# Designing a nanobody against a bacterial thioredoxin domain-containing protein

Target, a bacterial thioredoxin domain-containing protein: MKAPLFELPYLDRDELFKLEDVIGEKVVILTFWVSWCPDCSRDMPKKEQFYKTMRHDNIEMLTINVPGRERDEGEAEKFQDQFLTQPTLKDRGTEVYDLFECESVPTTVVIDLEGNIVGKFGDQDDFVEVIKIVGDYFPAR

Starting nanobody, numbered sequentially along the chain: QVQLQESGGGLVQAGGSLRLSCAASGSIAGVWLSTWYRQAPGKQREWVATMLNTGLKLYASSVEGRFTLSRDNAKNTVYLQMNSLKPEDTAVYYCNLYLLSEDYWGQGTQVTVSS

None of these binders was made or tested, so all structures and binding effects are computed predictions.

## CDR2 and the surrounding face

Q: In step 1, how would you describe the impact of L52K/L58F/N96S on binding?

A: Strongly negative, by prediction. Binder Leu52 originally rests against target Phe50 and Ile131, and binder Leu58 against target Lys46, Gln49 and Phe127. The variant cannot be placed reliably. A charge beside hydrophobic residues may be costly, but the substitutions are not separated.

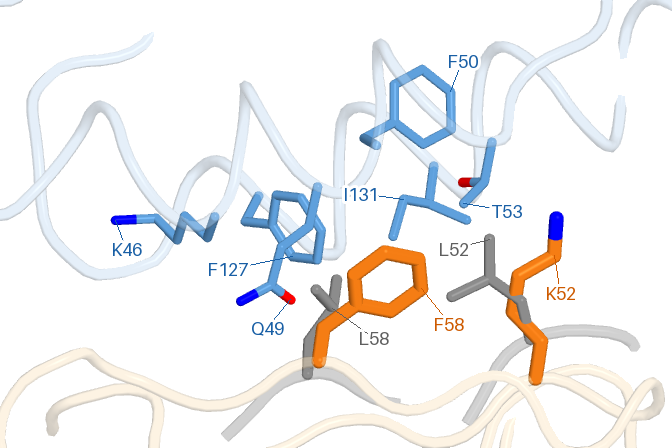
L58F and L52K, old side chains gray and new ones orange, with target residues including Phe50, Phe127 and Ile131 in blue. Each close-up shows one of several predicted models, with close polar atoms joined by dashes; the discussion ignores those that don't recur across predictions.

Q: Does step 2, T50A/N53F/Y59R, strengthen or weaken the complex?

A: Neither, in the prediction. Binder Phe53 gains packing against target Met54 and Phe138, while binder Ala50 only grazes target Val128 and binder Trp32 loses target Ile131. Gains and losses may cancel, and the starting design remains the running best.

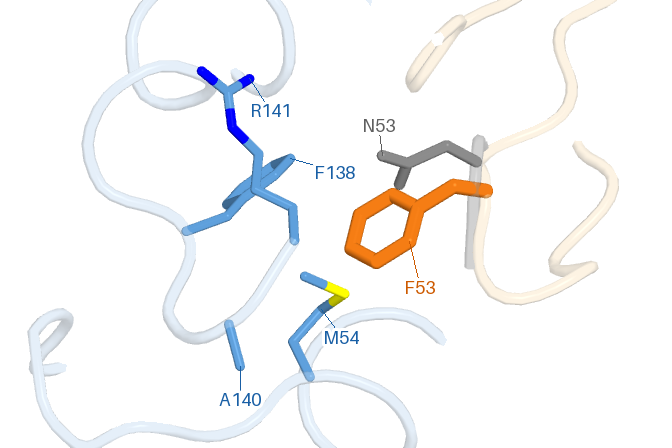
N53F with target Met54, Phe138, Ala140 and Arg141.

Q: Which label fits step 3, L33F/Y59E/N96D: beneficial, detrimental or neutral?

A: Detrimental, with a large predicted loss. Binder Leu33 originally sits against target Ile131 and Lys132. A bulkier ring might crowd that helix, but without a dependable model of the variant, the cause stays open.

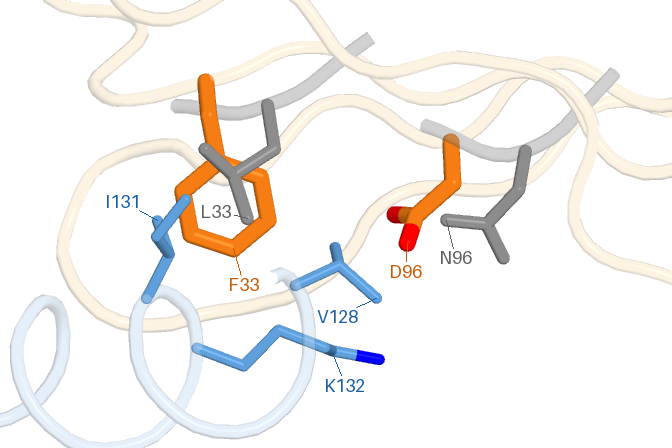
L33F and N96D with target Val128, Ile131 and Lys132.

Q: Would step 4, T50I/L52Y/N96Q, be worth keeping for binding?

A: No, predicted binding declines sharply. Binder Thr50 and Leu52 originally cover target Val128, Phe50 and Ile131. Enlarging both could overfill this patch, though no trustworthy bound arrangement emerges to confirm it.

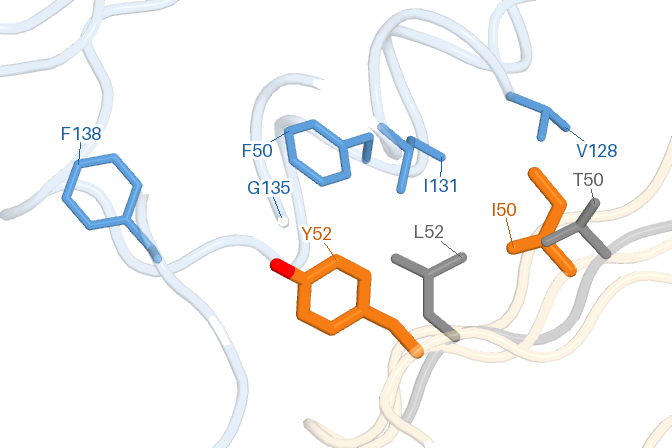
L52Y and T50I with target Phe50, Val128 and Ile131.

Q: Is the interaction likely to be reinforced by step 5, L58K?

A: No, it is predicted to be severely undermined. Binder Leu58 lies against target Lys46, Gln49 and Phe127, and lysine alone leaves the nanobody without a convincing placement. Repulsion from target Lys46 is a plausible reason.

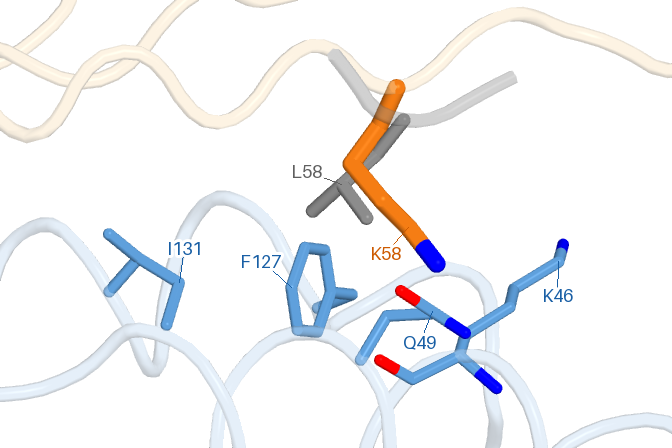
L58K with target Lys46, Gln49 and Phe127.

Q: What impact does step 6, T50L, have on binding?

A: Positive, by prediction. Binder Thr50 contacts only target Val128, whereas leucine also reaches target Ile131, probably suiting this nonpolar helix face better. Binder Tyr37 gains a hydrogen bond to target Lys132, although binder Trp32, Leu33 and Leu52 give up some contact. T50L enters the running best.

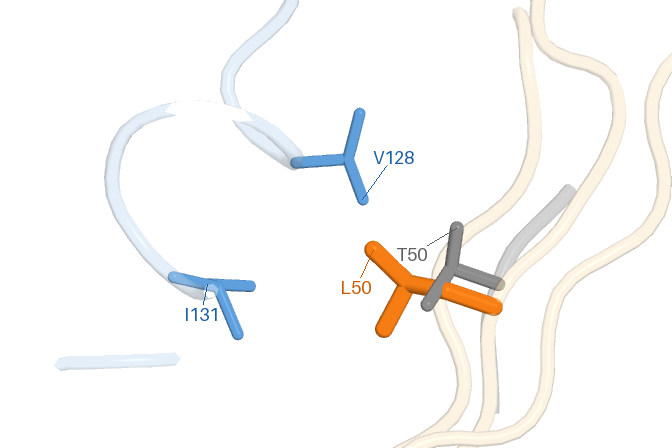
T50L with target Val128 and Ile131.

Q: Does step 7, L58S, strengthen or weaken the complex?

A: It greatly weakens the modelled complex. Serine merely brushes target Lys46 and Phe127, where leucine packs. Binder Trp47 also loses target Lys46, and binder Leu50 loses target Ile131, suggesting that the leucine supports neighbouring contacts in this design.

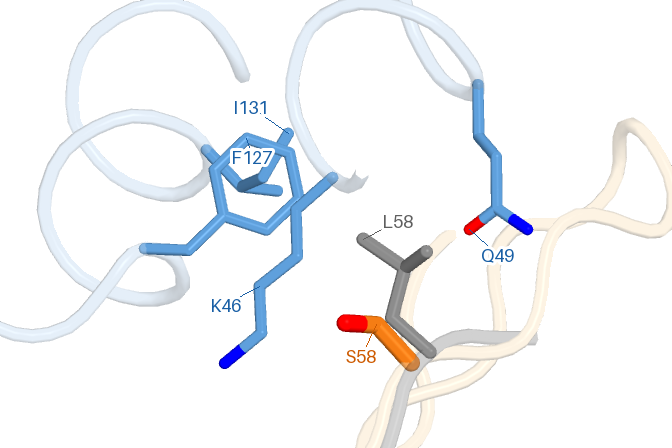
L58S with target Lys46, Gln49, Phe127 and Ile131.

## CDR3, CDR1 and the target's C-terminal end

Q: Is step 8, L99E, beneficial, detrimental or neutral?

A: Neutral, as computed. Neither leucine nor glutamate at binder position 99 makes a lasting target contact here, and the substitution is set aside.

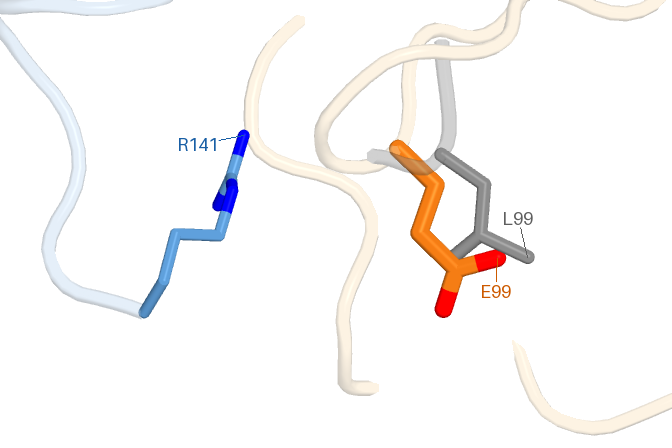
L99E with target Arg141.

Q: If step 9, W32T/L52Y/L99D, were adopted, would it be worth keeping?

A: No, expected binding falls steeply. In the running best, binder Trp32 covers target Gly135 and binder Leu52 meets target Phe50. Threonine probably cannot fill the space over glycine, but the variant has no reliable placement, and L52Y also features in step 4's loss.

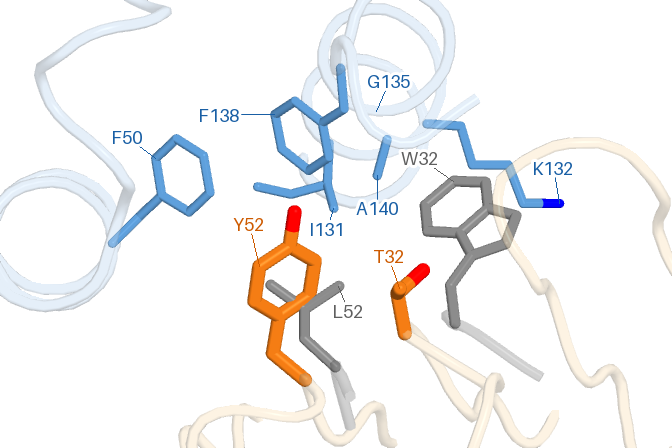
L52Y and W32T with target Phe50, Ile131 and Gly135.

Q: Is step 10, G30Y/N53Y/L58Q, likely to reinforce the interaction?

A: No, it is predicted to undermine it. Binder Gln58 hydrogen-bonds to target Gln49 and the Lys46 backbone but loses target Phe127. Binder Tyr53 trades a hydrogen bond to the target's Ala140 backbone for packing against Met54. The new polar contacts may not repay the cost of shedding water.

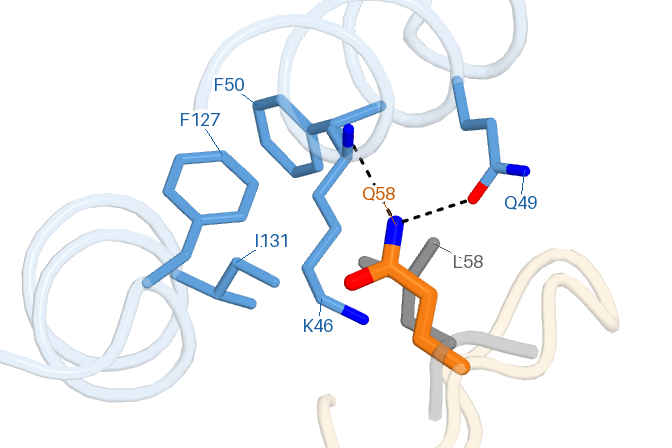
L58Q with target Lys46, Gln49 and Phe127.

Q: How would you describe the impact of step 11, G30N/S34I/N53F?

A: Positive, according to the prediction. None of the new side chains touches the target steadily, so the benefit may be indirect. Binder Trp32 regains its hydrogen bond to the target's Ile131 backbone and meets Val134, while binder Leu33 recovers target Lys132. Binder Leu50 and Leu56 lose some packing. All three substitutions join T50L, with none individually credited.

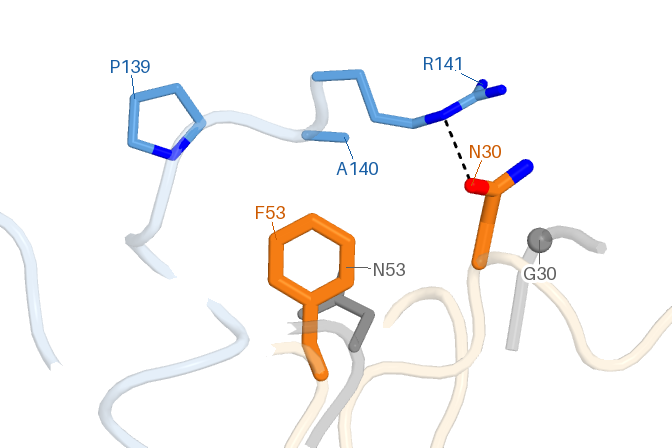
N53F and G30N with target Pro139, Ala140 and Arg141.

## The CDR2 edge beside target Gln49 and Phe127

Q: Does step 12, L58F, strengthen or weaken the complex?

A: It weakens it, by prediction. The ring adds target Lys46 and Phe50 to leucine's contacts with Gln49 and Phe127, but binder Thr54 loses its hydrogen bond to target Thr53. The extra bulk may displace the loop.

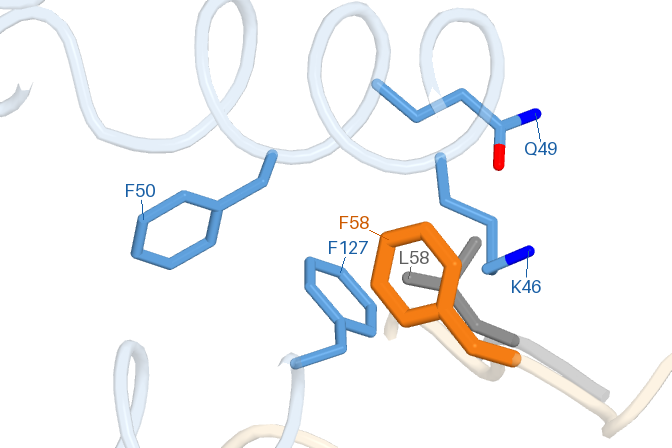
L58F with target Lys46, Gln49, Phe50 and Phe127.

Q: On the present running best, is step 13, L58S, beneficial, detrimental or neutral?

A: Neutral in this prediction, unlike step 7. Serine again gives up leucine's packing, but binder Trp47 and Leu50 now close against target Phe127 and may compensate. The same substitution can thus fare differently in different backgrounds. The running best keeps Leu58.

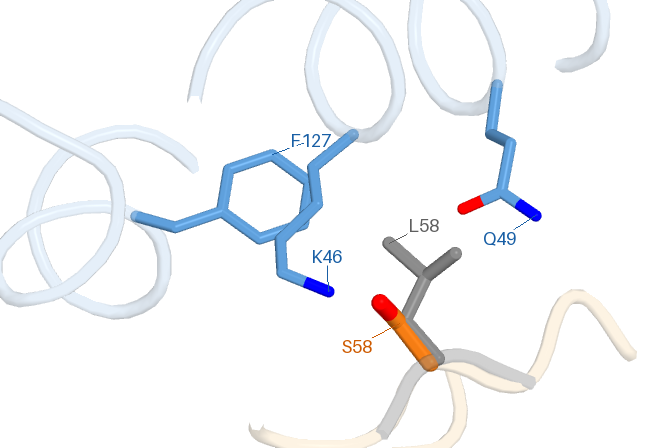
L58S with target Lys46, Gln49 and Phe127.

## The loops along the target's helices

Q: Would step 14, L100T, be worth adopting for binding?

A: Not especially; predicted binding barely changes. Binder Leu100 has no persistent contact, and threonine only skims target Gly135 and Asp136. New hydrogen bonds elsewhere, to target Lys132 and Asp136, may be offset by binder Glu46 approaching the similarly charged target Asp125.

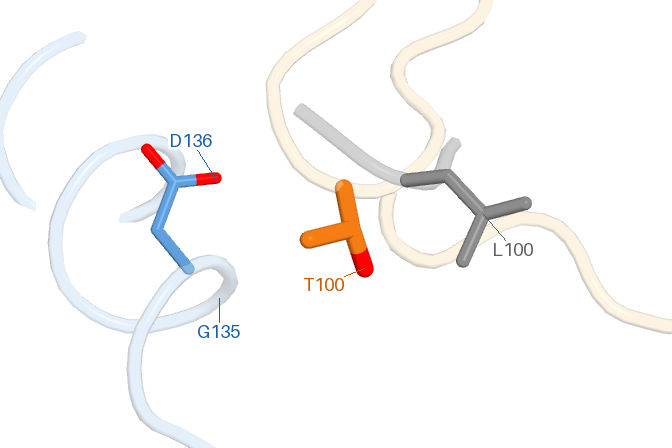
L100T with target Gly135 and Asp136.

Q: Is the interaction likely to be reinforced by step 15, N30L/L50F/Y98F?

A: No, it is expected to suffer. Binder Phe98 lacks the hydroxyl that bonds tyrosine to target Asp136. Binder Phe50 spreads over target Phe127, Val128 and Ile131, while binder Leu58 loses target Phe127. Either the missing bond or crowding could be responsible.

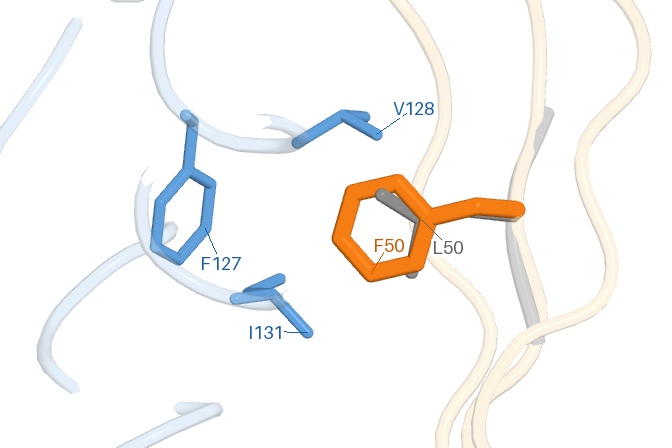
L50F with target Phe127, Val128 and Ile131.

Q: What is the impact of step 16, T54N?

A: Negligible, by prediction, so it is not kept. Binder Thr54 packs against and hydrogen-bonds to target Thr53, which asparagine hardly reaches. That bond appears dispensable, so its loss alone probably does not explain step 12.

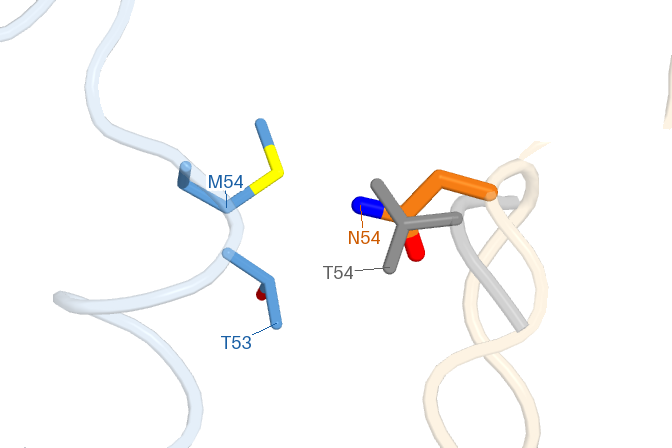
T54N with target Thr53 and Met54.

Q: Does step 17, A29L/L58S/L99E, strengthen or weaken the complex?

A: It strengthens the modelled complex, and all three substitutions are kept. Binder Glu99 forms a salt bridge with target Arg141, which binder Asn30 and Trp32 also engage. Binder Ser58 exchanges packing for a hydrogen bond to target Gln49, while binder Trp47 covers target Phe127. Binder Leu29 makes no steady contact. Neither L58S nor L99E helps alone in earlier steps, so the gain may depend on the combination or the background.

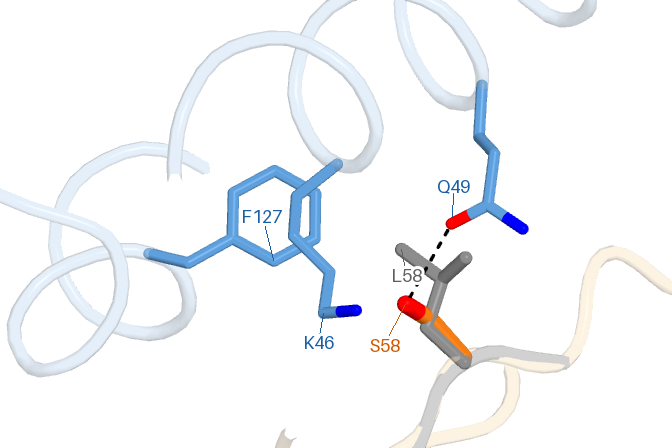
L58S with target Lys46, Gln49 and Phe127.

## The whole interface

The overall best design carries A29L/G30N/S34I/T50L/N53F/L58S/L99E. Its interface is confidently modelled, and it is predicted to bind far better than the start.

Final sequence: QVQLQESGGGLVQAGGSLRLSCAASGSILNVWLITWYRQAPGKQREWVALMLFTGLKSYASSVEGRFTLSRDNAKNTVYLQMNSLKPEDTAVYYCNLYELSEDYWGQGTQVTVSS

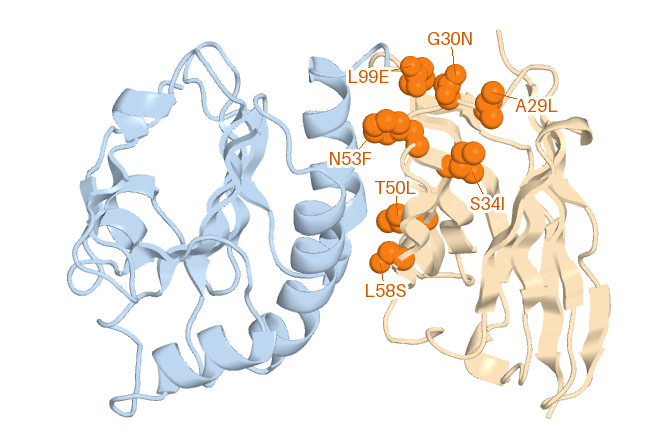
The final complex, with the target pale blue, the binder pale orange and side chains that differ from the start as orange spheres.

The predictions favor a hydrophobic core over target Phe127, Val128, Ile131 and Gly135, supplied by binder tryptophans at 32 and 47 and leucines at 33 and 50. Binder Leu52 and Phe53 extend it toward target Phe50 and Met54. Only Leu50 shows its benefit as a single substitution.

Around this core they favor complementary polar groups, with binder Tyr37 and Asp103 facing target Lys132, binder Tyr98 and Ser101 facing target Asp136, and binder Glu64 and Glu99 facing target Lys46 and Arg141, respectively. Binder position 58 suits leucine, or serine when its neighbours cover target Phe127.

The predictions disfavor lysine or phenylalanine at binder position 58. Less certainly, since these changes come only in combinations, they argue against enlarging or charging binder Leu52, shrinking Trp32, putting phenylalanine at 33 or 50, and removing the Tyr98 hydroxyl.